Designing a minibinder against a CopG family protein

The target is a ribbon-helix-helix protein of the CopG family from Selenomonadaceae, possibly one domain of it: MERFTFRMSYAEKERLEKMAASNNKNLSAFVRELLFADGSIQNKIDFYANINQKIEALQKQGLITNQIIYQLLVKTIGTTDAENIIEQIEKYVTEQ

The starting binder is: MSLEEAIKKHEEVNKKIRELGITEESSLSEDIEMLKLILEEIALQGIVFGGPKQQRISAAIYEILSKVLAKLEEREAAQ

A model of the two together, with the target as the first chain:
Amino acid sequence: MERFTFRMSYAEKERLEKMAASNNKNLSAFVRELLFADGSIQNKIDFYANINQKIEALQKQGLITNQIIYQLLVKTIGTTDAENIIEQIEKYVTEQ
Amino acid sequence: MSLEEAIKKHEEVNKKIRELGITEESSLSEDIEMLKLILEEIALQGIVFGGPKQQRISAAIYEILSKVLAKLEEREAAQ
């Protein structure tokens, strides 16, 4: 069996692995079916491609929302208190 | 709520956040509305992207920012 490799982000790989697992397939088998299967798999490819594009857009929107949170906090409660809030959140995230 | 329903709601909330925006010119009431949208967004991100760890983080952030919201609402009531 010939090997085909390509690079992807950790998030992309993790997402593909979850999709493959939900179809009871290893990653390689799932990708081969997506690429070479009949028209019913093509409909699934189109569905998953649309879902993945929406998820990627939502992740970018989440980064924009984080920037807006900081700007809102600085405006409403001042820089010192805003940075204390951010530190509180960072400490909690680190301790998880 | 289904994943597709959560994604649609998330897109709606994010659109409102971008349209409302934060400026030096926004009123306290507009900033409160923005913070309420941000809280809704954090809850929706937990649903859309969440595993157990992410859901705990989202809940903690939600609680912290809810206290800020309460302070701003008290300020608004005092105007």
């Amino acid at each position: 069996m010939e090997r085909f490799t390509f690079r992807m982000s950790y998030a992309e790989k993790e997402r593909l692995e979850k999709m493959a697992a939900s179809n009871n397939k290893n990653l390689s088998a799932f990708v081969r079916e997506l690429l070479f299967a009949d028209g019913s798999i093509q409909n699934k490819i189109d569905f998953y491609a649309n879902i993945n594009q929406k998820i990627e857009a939502l992740q970018k929107q989440g980064l924009i929302t984080n920037q807006i949170i900081y700007q809102l906090l600085v405006k409403t409660i001042g820089t010192t208190d805003a940075e204390n809030i951010i530190e509180q959140i960072e400490k909690y995230v680190t301790e998880q | 709520m289904s994943l597709e329903e959560a994604i649609k709601k998330h897109e709606e909330v994010n659109k409102k956040i971008r349209e409302l925006g934060i400026t030096e010119e926004s009123s306290l009431s507009e900033d409160i509305e923005m913070l309420k949208l941000i809280l809704e967004e954090i809850a929706l991100q937990g649903i859309v992207f969440g595993g157990p760890k992410q859901q705990r983080i989202s809940a903690a952030i939600y609680e912290i920012l809810s206290k800020v919201l309460a302070k701003l609402e008290e300020r608004e009531a005092a105007q």

Nothing here was measured: all structures and binding effects are computational predictions.

1. How does a binder with the swaps N14F and E41Q bind compared with the starting design? It is predicted to bind much more tightly. In the binder's first helix, Asn14 meets only target Gln61, whereas Phe14 also reaches target Ile64. In its second helix, Glu41 only grazes target Thr65, whereas Gln41 rests against it and forms a hydrogen bond. A larger nonpolar surface and a neutral polar partner may both help. The pair is carried forward as the running best.

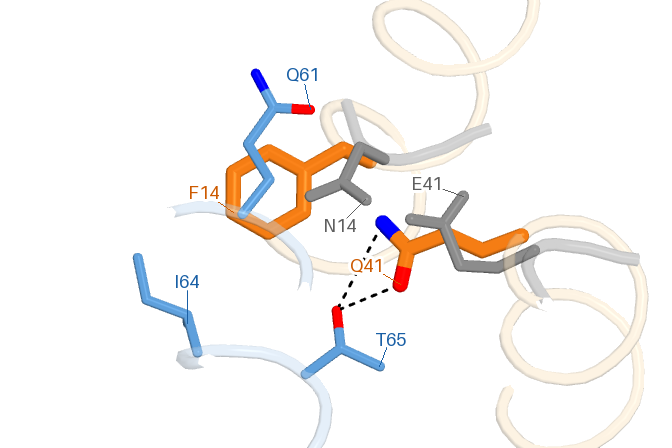
N14F and E41Q near target Gln61, Ile64 and Thr65, with old side chains in gray, new ones in orange and target residues in blue. Each close-up shows one of several predicted models, with close polar atoms joined by dashes; some don't hold up in repeat predictions, and the text doesn't count them.

2. In the model, does Q41R tighten or loosen the complex? It loosens it. Arg41 keeps both interactions with target Thr65 and adds a hydrogen bond to the backbone of target Leu58. However, binder His10 loses target Gln61, and binder Glu11 loses target Leu58. The longer side chain may disturb the neighboring helix, so Gln41 stays.

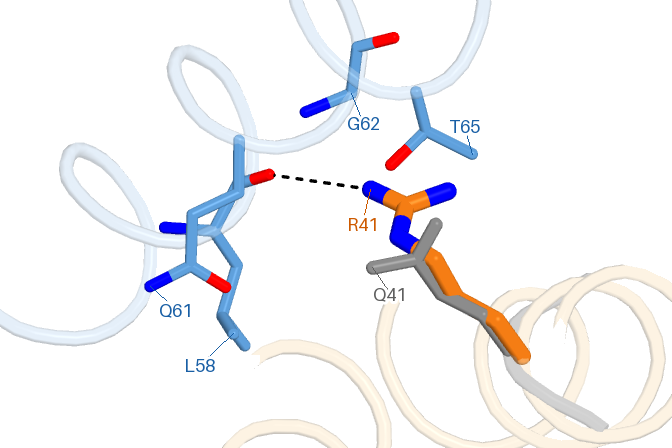
Q41R with target Leu58, Gln61, Gly62 and Thr65.

3. Would a variant with L72A and R75Y bind less well than the running best? Yes, it is predicted to bind far less well. In the binder's third helix, Leu72 lies against target Thr76 and Arg75 hydrogen-bonds to that residue's backbone. Neither replacement keeps a steady contact. This end of the helix seems to lose its hold, though the two effects cannot be separated.

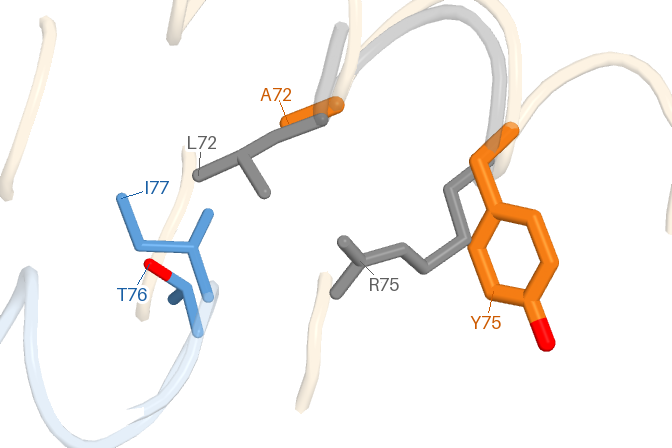
L72A and R75Y beside target Thr76 and Ile77.

4. If we introduce E24K, E25L, D31E and L65E, should we expect the binder to improve? No, expect a steep decline. The variant cannot be placed reliably, so only the old contacts can guide us. The binder's loop residues Glu24 and Glu25 just skim target Lys75, while its Asp31 forms a salt bridge there. Binder Leu65 sits against target Ile69 and Leu73, where burying a charge could be costly.

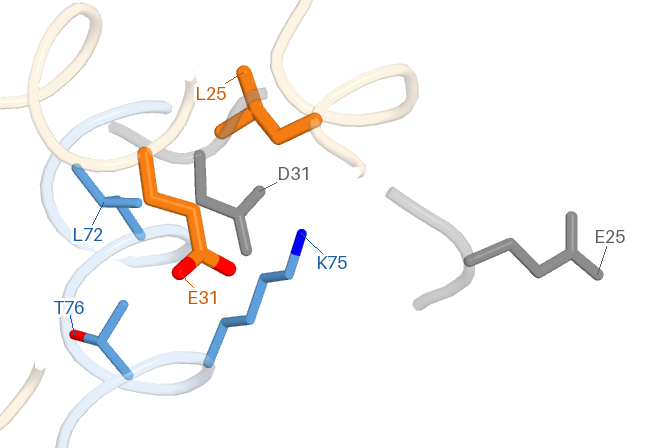
D31E and E25L with target Leu72, Lys75 and Thr76.

5. What happens to binding when the binder carries H10Y? Predicted binding improves. His10 touches target Leu58 and hydrogen-bonds to target Gln61. Tyr10 gives up Gln61 but stays against Leu58 and bonds to its backbone, while binder Glu11 gains a salt bridge to target Lys54. A ring tipped with a hydroxyl seems to suit a site offering both a nonpolar side chain and accessible backbone. H10Y joins the running best.

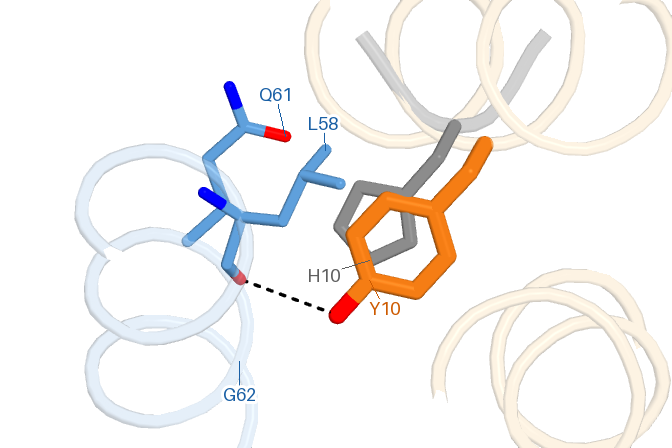
H10Y with target Leu58, Gln61 and Gly62.

6. How does the variant with I22Y and E24K bind compared with the running best? It is predicted to bind more weakly. In the binder's loop, Tyr22 keeps the contacts of Ile22 with target Leu72 and Lys75 and adds a hydrogen bond to the backbone of target Gln71. Lys24 gains a backbone hydrogen bond to target Lys75. These gains do not explain the decline, although placing one lysine near another may carry a cost.

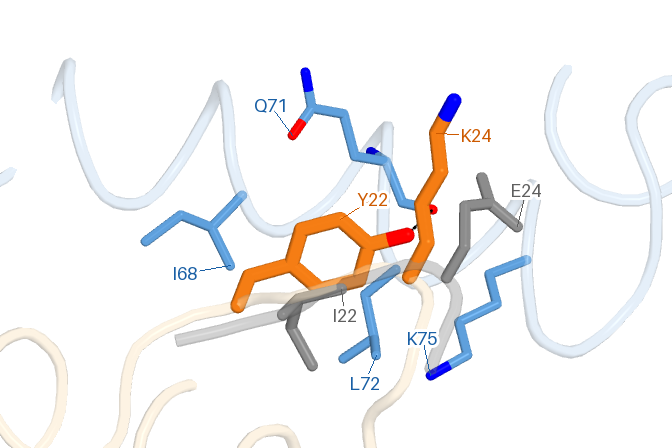
I22Y and E24K with target Ile68, Gln71, Leu72 and Lys75.

7. In the model, do E4L, L20G, Q45S and I61K tighten or loosen the complex? They tighten it. Binder positions 4, 20 and 45 make no lasting target contact before or after. In the third helix, Lys61 touches target Ile89 as Ile61 does, and also hydrogen-bonds to target Asn66. Lysine's hydrocarbon stem and charged tip could serve both neighbors, but the gain belongs to the group. All four swaps enter the running best.

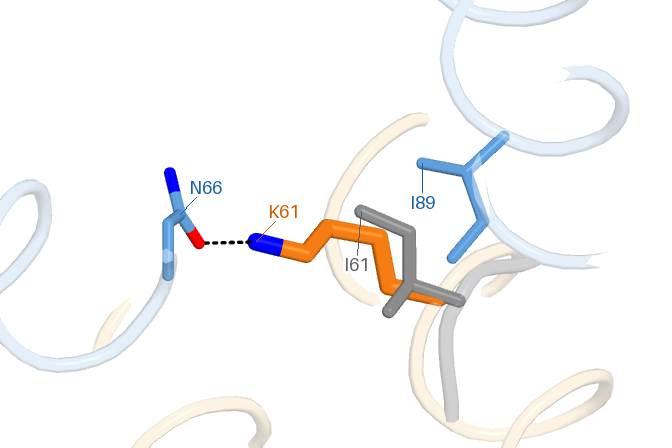
I61K with target Asn66 and Ile89.

8. Would the F14N variant bind less well than the running best? Yes, the prediction is weaker binding. Asn14 hydrogen-bonds to target Gln61 and Thr65 but does not reach target Ile64. Binder Tyr10 and Lys61 also lose their bonds to target Leu58 and Asn66, respectively. This lone reversal suggests that the phenylalanine ring is worth more here than extra polar contacts.

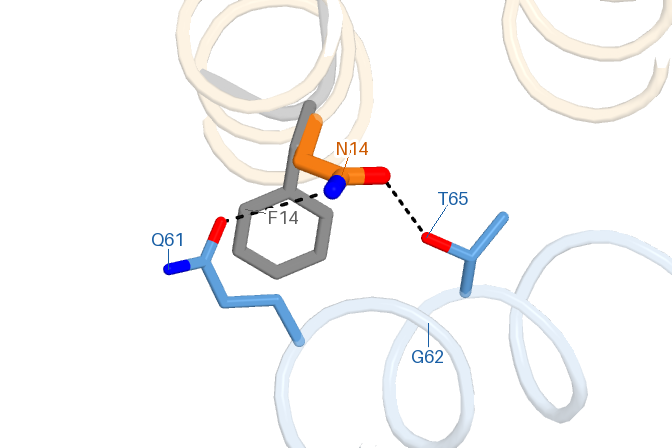
F14N with target Gln61, Gly62 and Thr65, with the old binder laid onto the new pose.

9. If we introduce K61R, should we expect the binder to improve? No, expect no meaningful change. Arg61 reproduces the hydrogen bond to target Asn66 and the contact with target Ile89. Either long, positively charged side chain appears to fit, and the running best keeps Lys61.

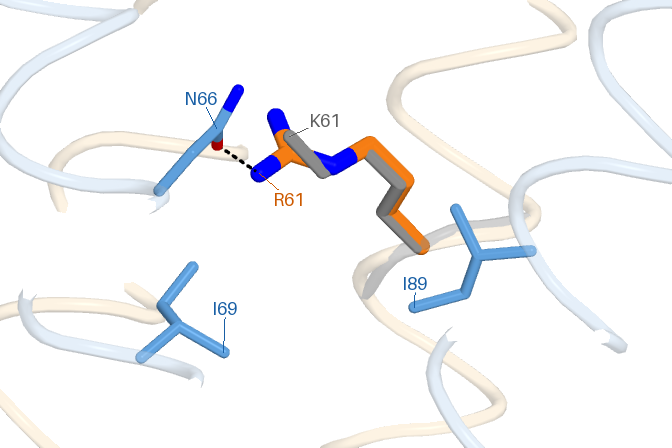
K61R with target Asn66, Ile69 and Ile89.

10. What happens to binding when the binder carries D31Q? Predicted binding deteriorates. In the second helix, Gln31 still touches target Leu72, Lys75 and Thr76, but as a neutral residue it cannot keep the salt bridge from Asp31 to Lys75. Binder Ser26 loses its hydrogen bonds to that lysine too. The aspartate may hold Lys75 where the binder's loop can reach it.

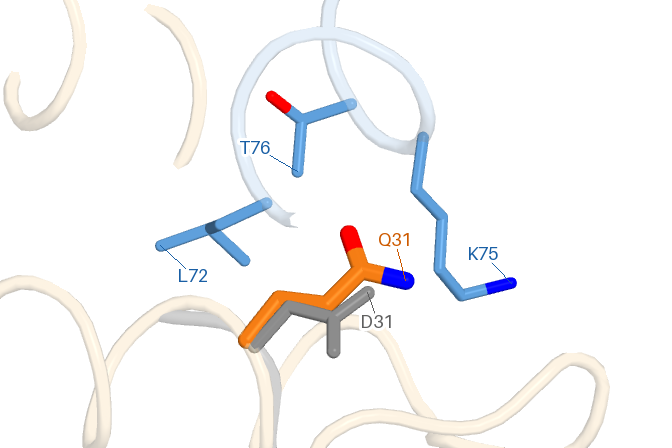
D31Q with target Leu72, Lys75 and Thr76.

11. How does the variant with S26N, Q41L, R56Q and L72A bind compared with the running best? It is predicted to bind much more weakly. Asn26 keeps only the backbone hydrogen bond to target Lys75, and Leu41 touches target Thr65 without being able to bond to it. In the third helix, Gln56 loses the hydrogen bond from Arg56 to target Gln96, and Ala72 falls short of target Thr76. The losses probably add up.

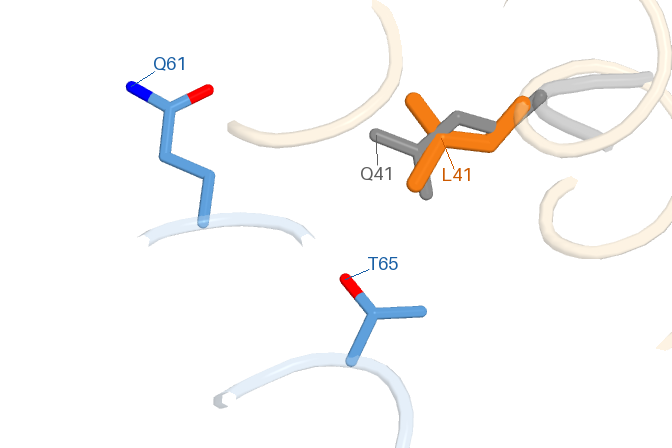
Q41L with target Gln61 and Thr65.

12. In the model, do Y10L, E11A, F14T and V68R tighten or loosen the complex? They loosen it greatly, and no dependable arrangement emerges. The first three remove side chains that hold target Lys54, Leu58, Gln61 and Ile64. The fourth puts a bulky charge where binder Val68, in the third helix, meets nonpolar target Leu73 and Ile85. Either region could be responsible.

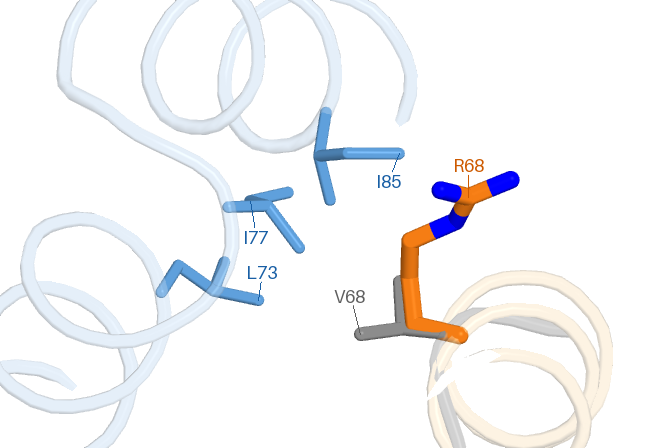
V68R with target Leu73, Ile77 and Ile85, with the variant laid onto the earlier design's pose.

13. Would a variant with E11I, F14Y, R56Q and I57L bind less well than the running best? Yes, far less well, according to the prediction. Tyr14 keeps the contacts with target Gln61 and Ile64, and Leu57 keeps the one with target Val93. However, Ile11 cannot form the salt bridge to target Lys54, and Gln56 only brushes target Gln96. These polar losses are plausible causes, though neither is tested alone.

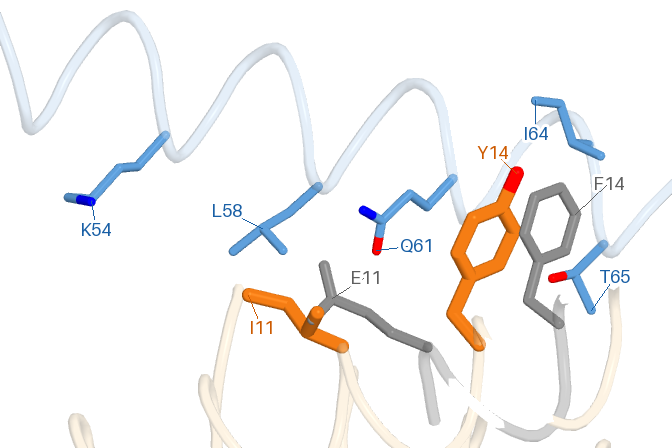
F14Y and E11I with target Lys54, Leu58, Gln61, Ile64 and Thr65.

14. If we introduce Y10L, L65F, L72Y and R75K, should we expect the binder to improve? No, expect a large decline. Phe65 adds a contact with target Ile89, and Tyr72 adds a hydrogen bond to target Thr76. Yet Leu10 lacks the hydroxyl that bonds to the backbone of target Leu58 and Gly62, and Lys75 on the binder lets go of Thr76. Binder Gln41 also loses its bond to target Thr65, perhaps because the larger rings shift the fit.

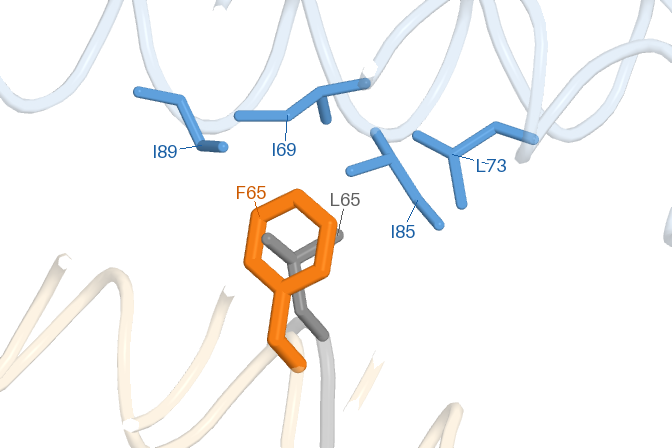
L65F with target Ile69, Leu73, Ile85 and Ile89.

15. What happens to binding when the binder carries F14S and K53E? Predicted binding weakens. Ser14 hydrogen-bonds to target Gln61 but is too short to reach target Ile64. In the third helix, Glu53 makes only glancing contact with target Gln96, which Lys53 lies against. The loss at position 14 echoes step 8, although both swaps may contribute.

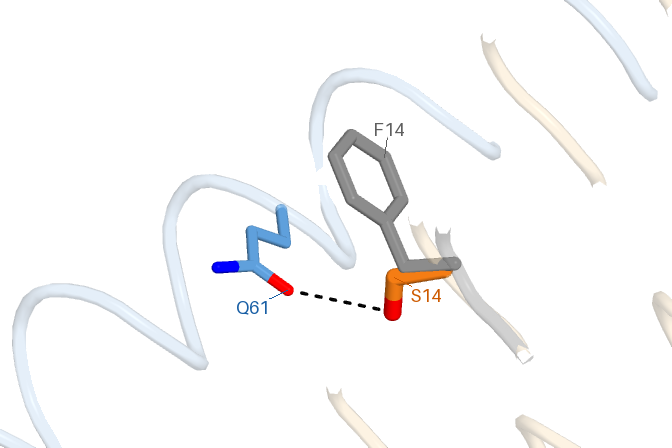
F14S with target Gln61, with the old binder laid onto the new pose.

16. How does the variant with Y10I, E11W, I22V and K61E bind compared with the running best? It is predicted to bind far more weakly, with no trustworthy placement on the target. The swaps remove the hydroxyl of binder Tyr10 and the charge that pairs with target Lys54, shorten a loop residue touching target Leu72, and reverse the charge beside target Asn66. Their separate effects are unknown.

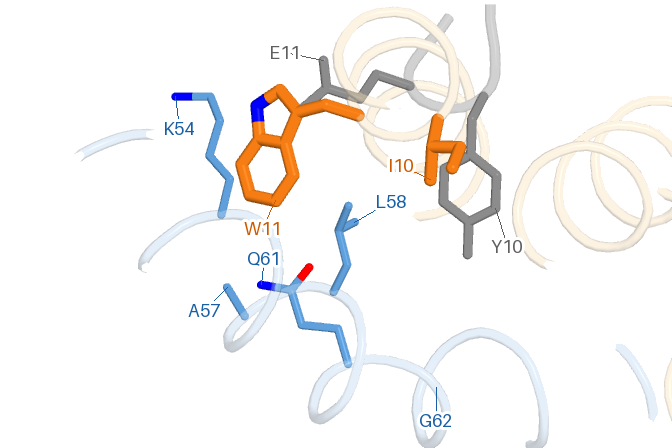
E11W and Y10I with target Lys54, Ala57, Leu58, Gln61 and Gly62.

17. In the model, does F49M tighten or loosen the complex? Neither; the modelled binding is about the same. Like Phe49, Met49 in the binder's second helix rests against target Leu58 and Gln59. This site seems to accept a sizable nonpolar side chain with or without a ring. The running best keeps Phe49.

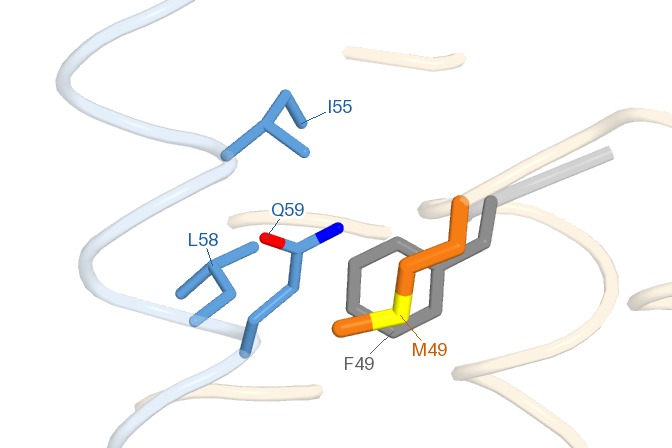
F49M with target Ile55, Leu58 and Gln59.

18. Would a variant with F14S and I38W bind less well than the running best? Yes, it is expected to bind less well. Ser14 again misses target Ile64 and this time scarcely reaches target Gln61. In the second helix, Trp38 keeps target Ile69 but trades target Thr65 for Leu73, while binder Lys61 loses its bond to target Asn66. The bulky ring may crowd this area, but the missing Phe14 could also account for the decline.

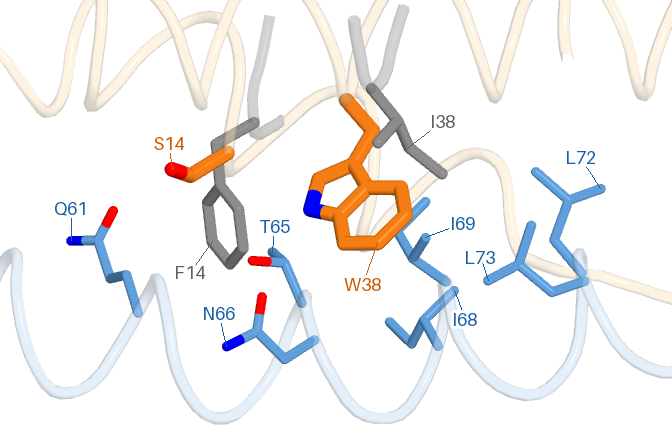
I38W and F14S with target Gln61, Thr65, Asn66, Ile68, Ile69, Leu72 and Leu73.

19. If we introduce E24I, L35N, Q41E and K53R, should we expect the binder to improve? No, expect a severe decline, and the model cannot settle on a convincing complex. L35N makes a second-helix contact with target Leu72 polar, and Q41E restores the glutamate that hardly engages target Thr65 in the starting design. Both could hurt, but the swaps near target Lys75 and Gln96 cannot be ruled out.

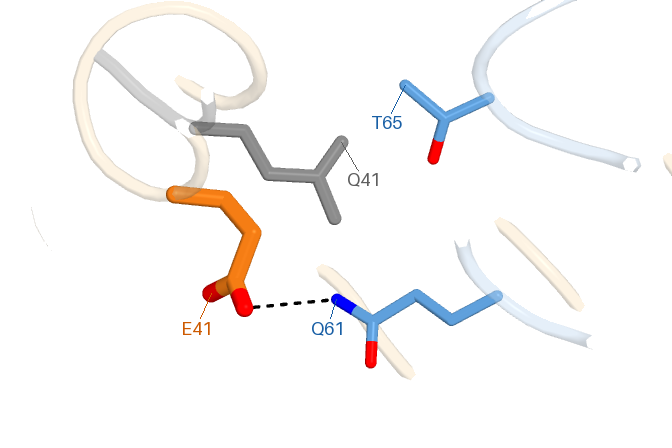
Q41E with target Gln61 and Thr65.

The best design overall comes from step 7. It carries E4L, H10Y, N14F, L20G, E41Q, Q45S and I61K, and is predicted to bind far better than the start, with a confidently modelled interface.

Its sequence is: MSLLEAIKKYEEVFKKIREGGITEESSLSEDIEMLKLILEQIALSGIVFGGPKQQRISAAKYEILSKVLAKLEEREAAQ

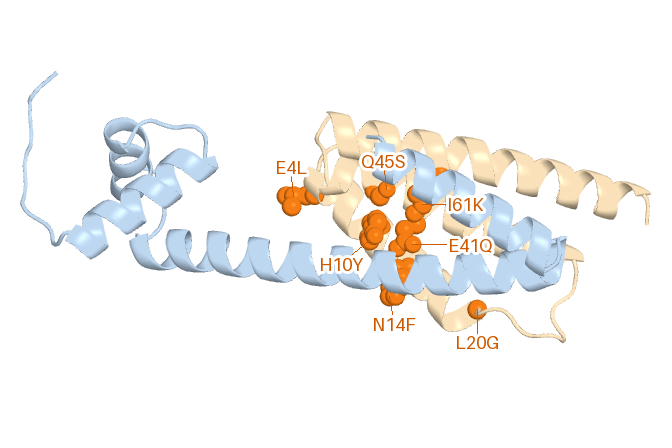
The whole final complex, with the target in pale blue, the binder in pale orange and side chains that differ from the start as orange spheres.

For this target, the predictions favor a nonpolar core with well-placed polar contacts around it. Single swaps give the clearest evidence, all in binder positions: Tyr10 for the side chain and backbone of target Leu58, Phe14 for target Gln61 and Ile64, negatively charged Asp31 for target Lys75, and glutamine over arginine at 41 for target Thr65. Position 61 takes lysine or arginine beside target Asn66 and Ile89, and position 49 takes phenylalanine or methionine.

The case for the other positions rests on contacts and grouped swaps. It favors keeping binder Leu35, Ile38, Leu65 and Val68 nonpolar against target Ile69, Leu72, Leu73 and Ile85. It also favors Glu11 for target Lys54, Ser26 for target Lys75, Arg56 for target Gln96, and Leu72 with Arg75 for target Thr76.

The predictions argue against small polar residues at binder position 14, removing the charge at 31 and, less certainly, placing charges in the nonpolar core. They also warn against judging a swap by its new hydrogen bonds alone, since several variants gain one and still fare worse.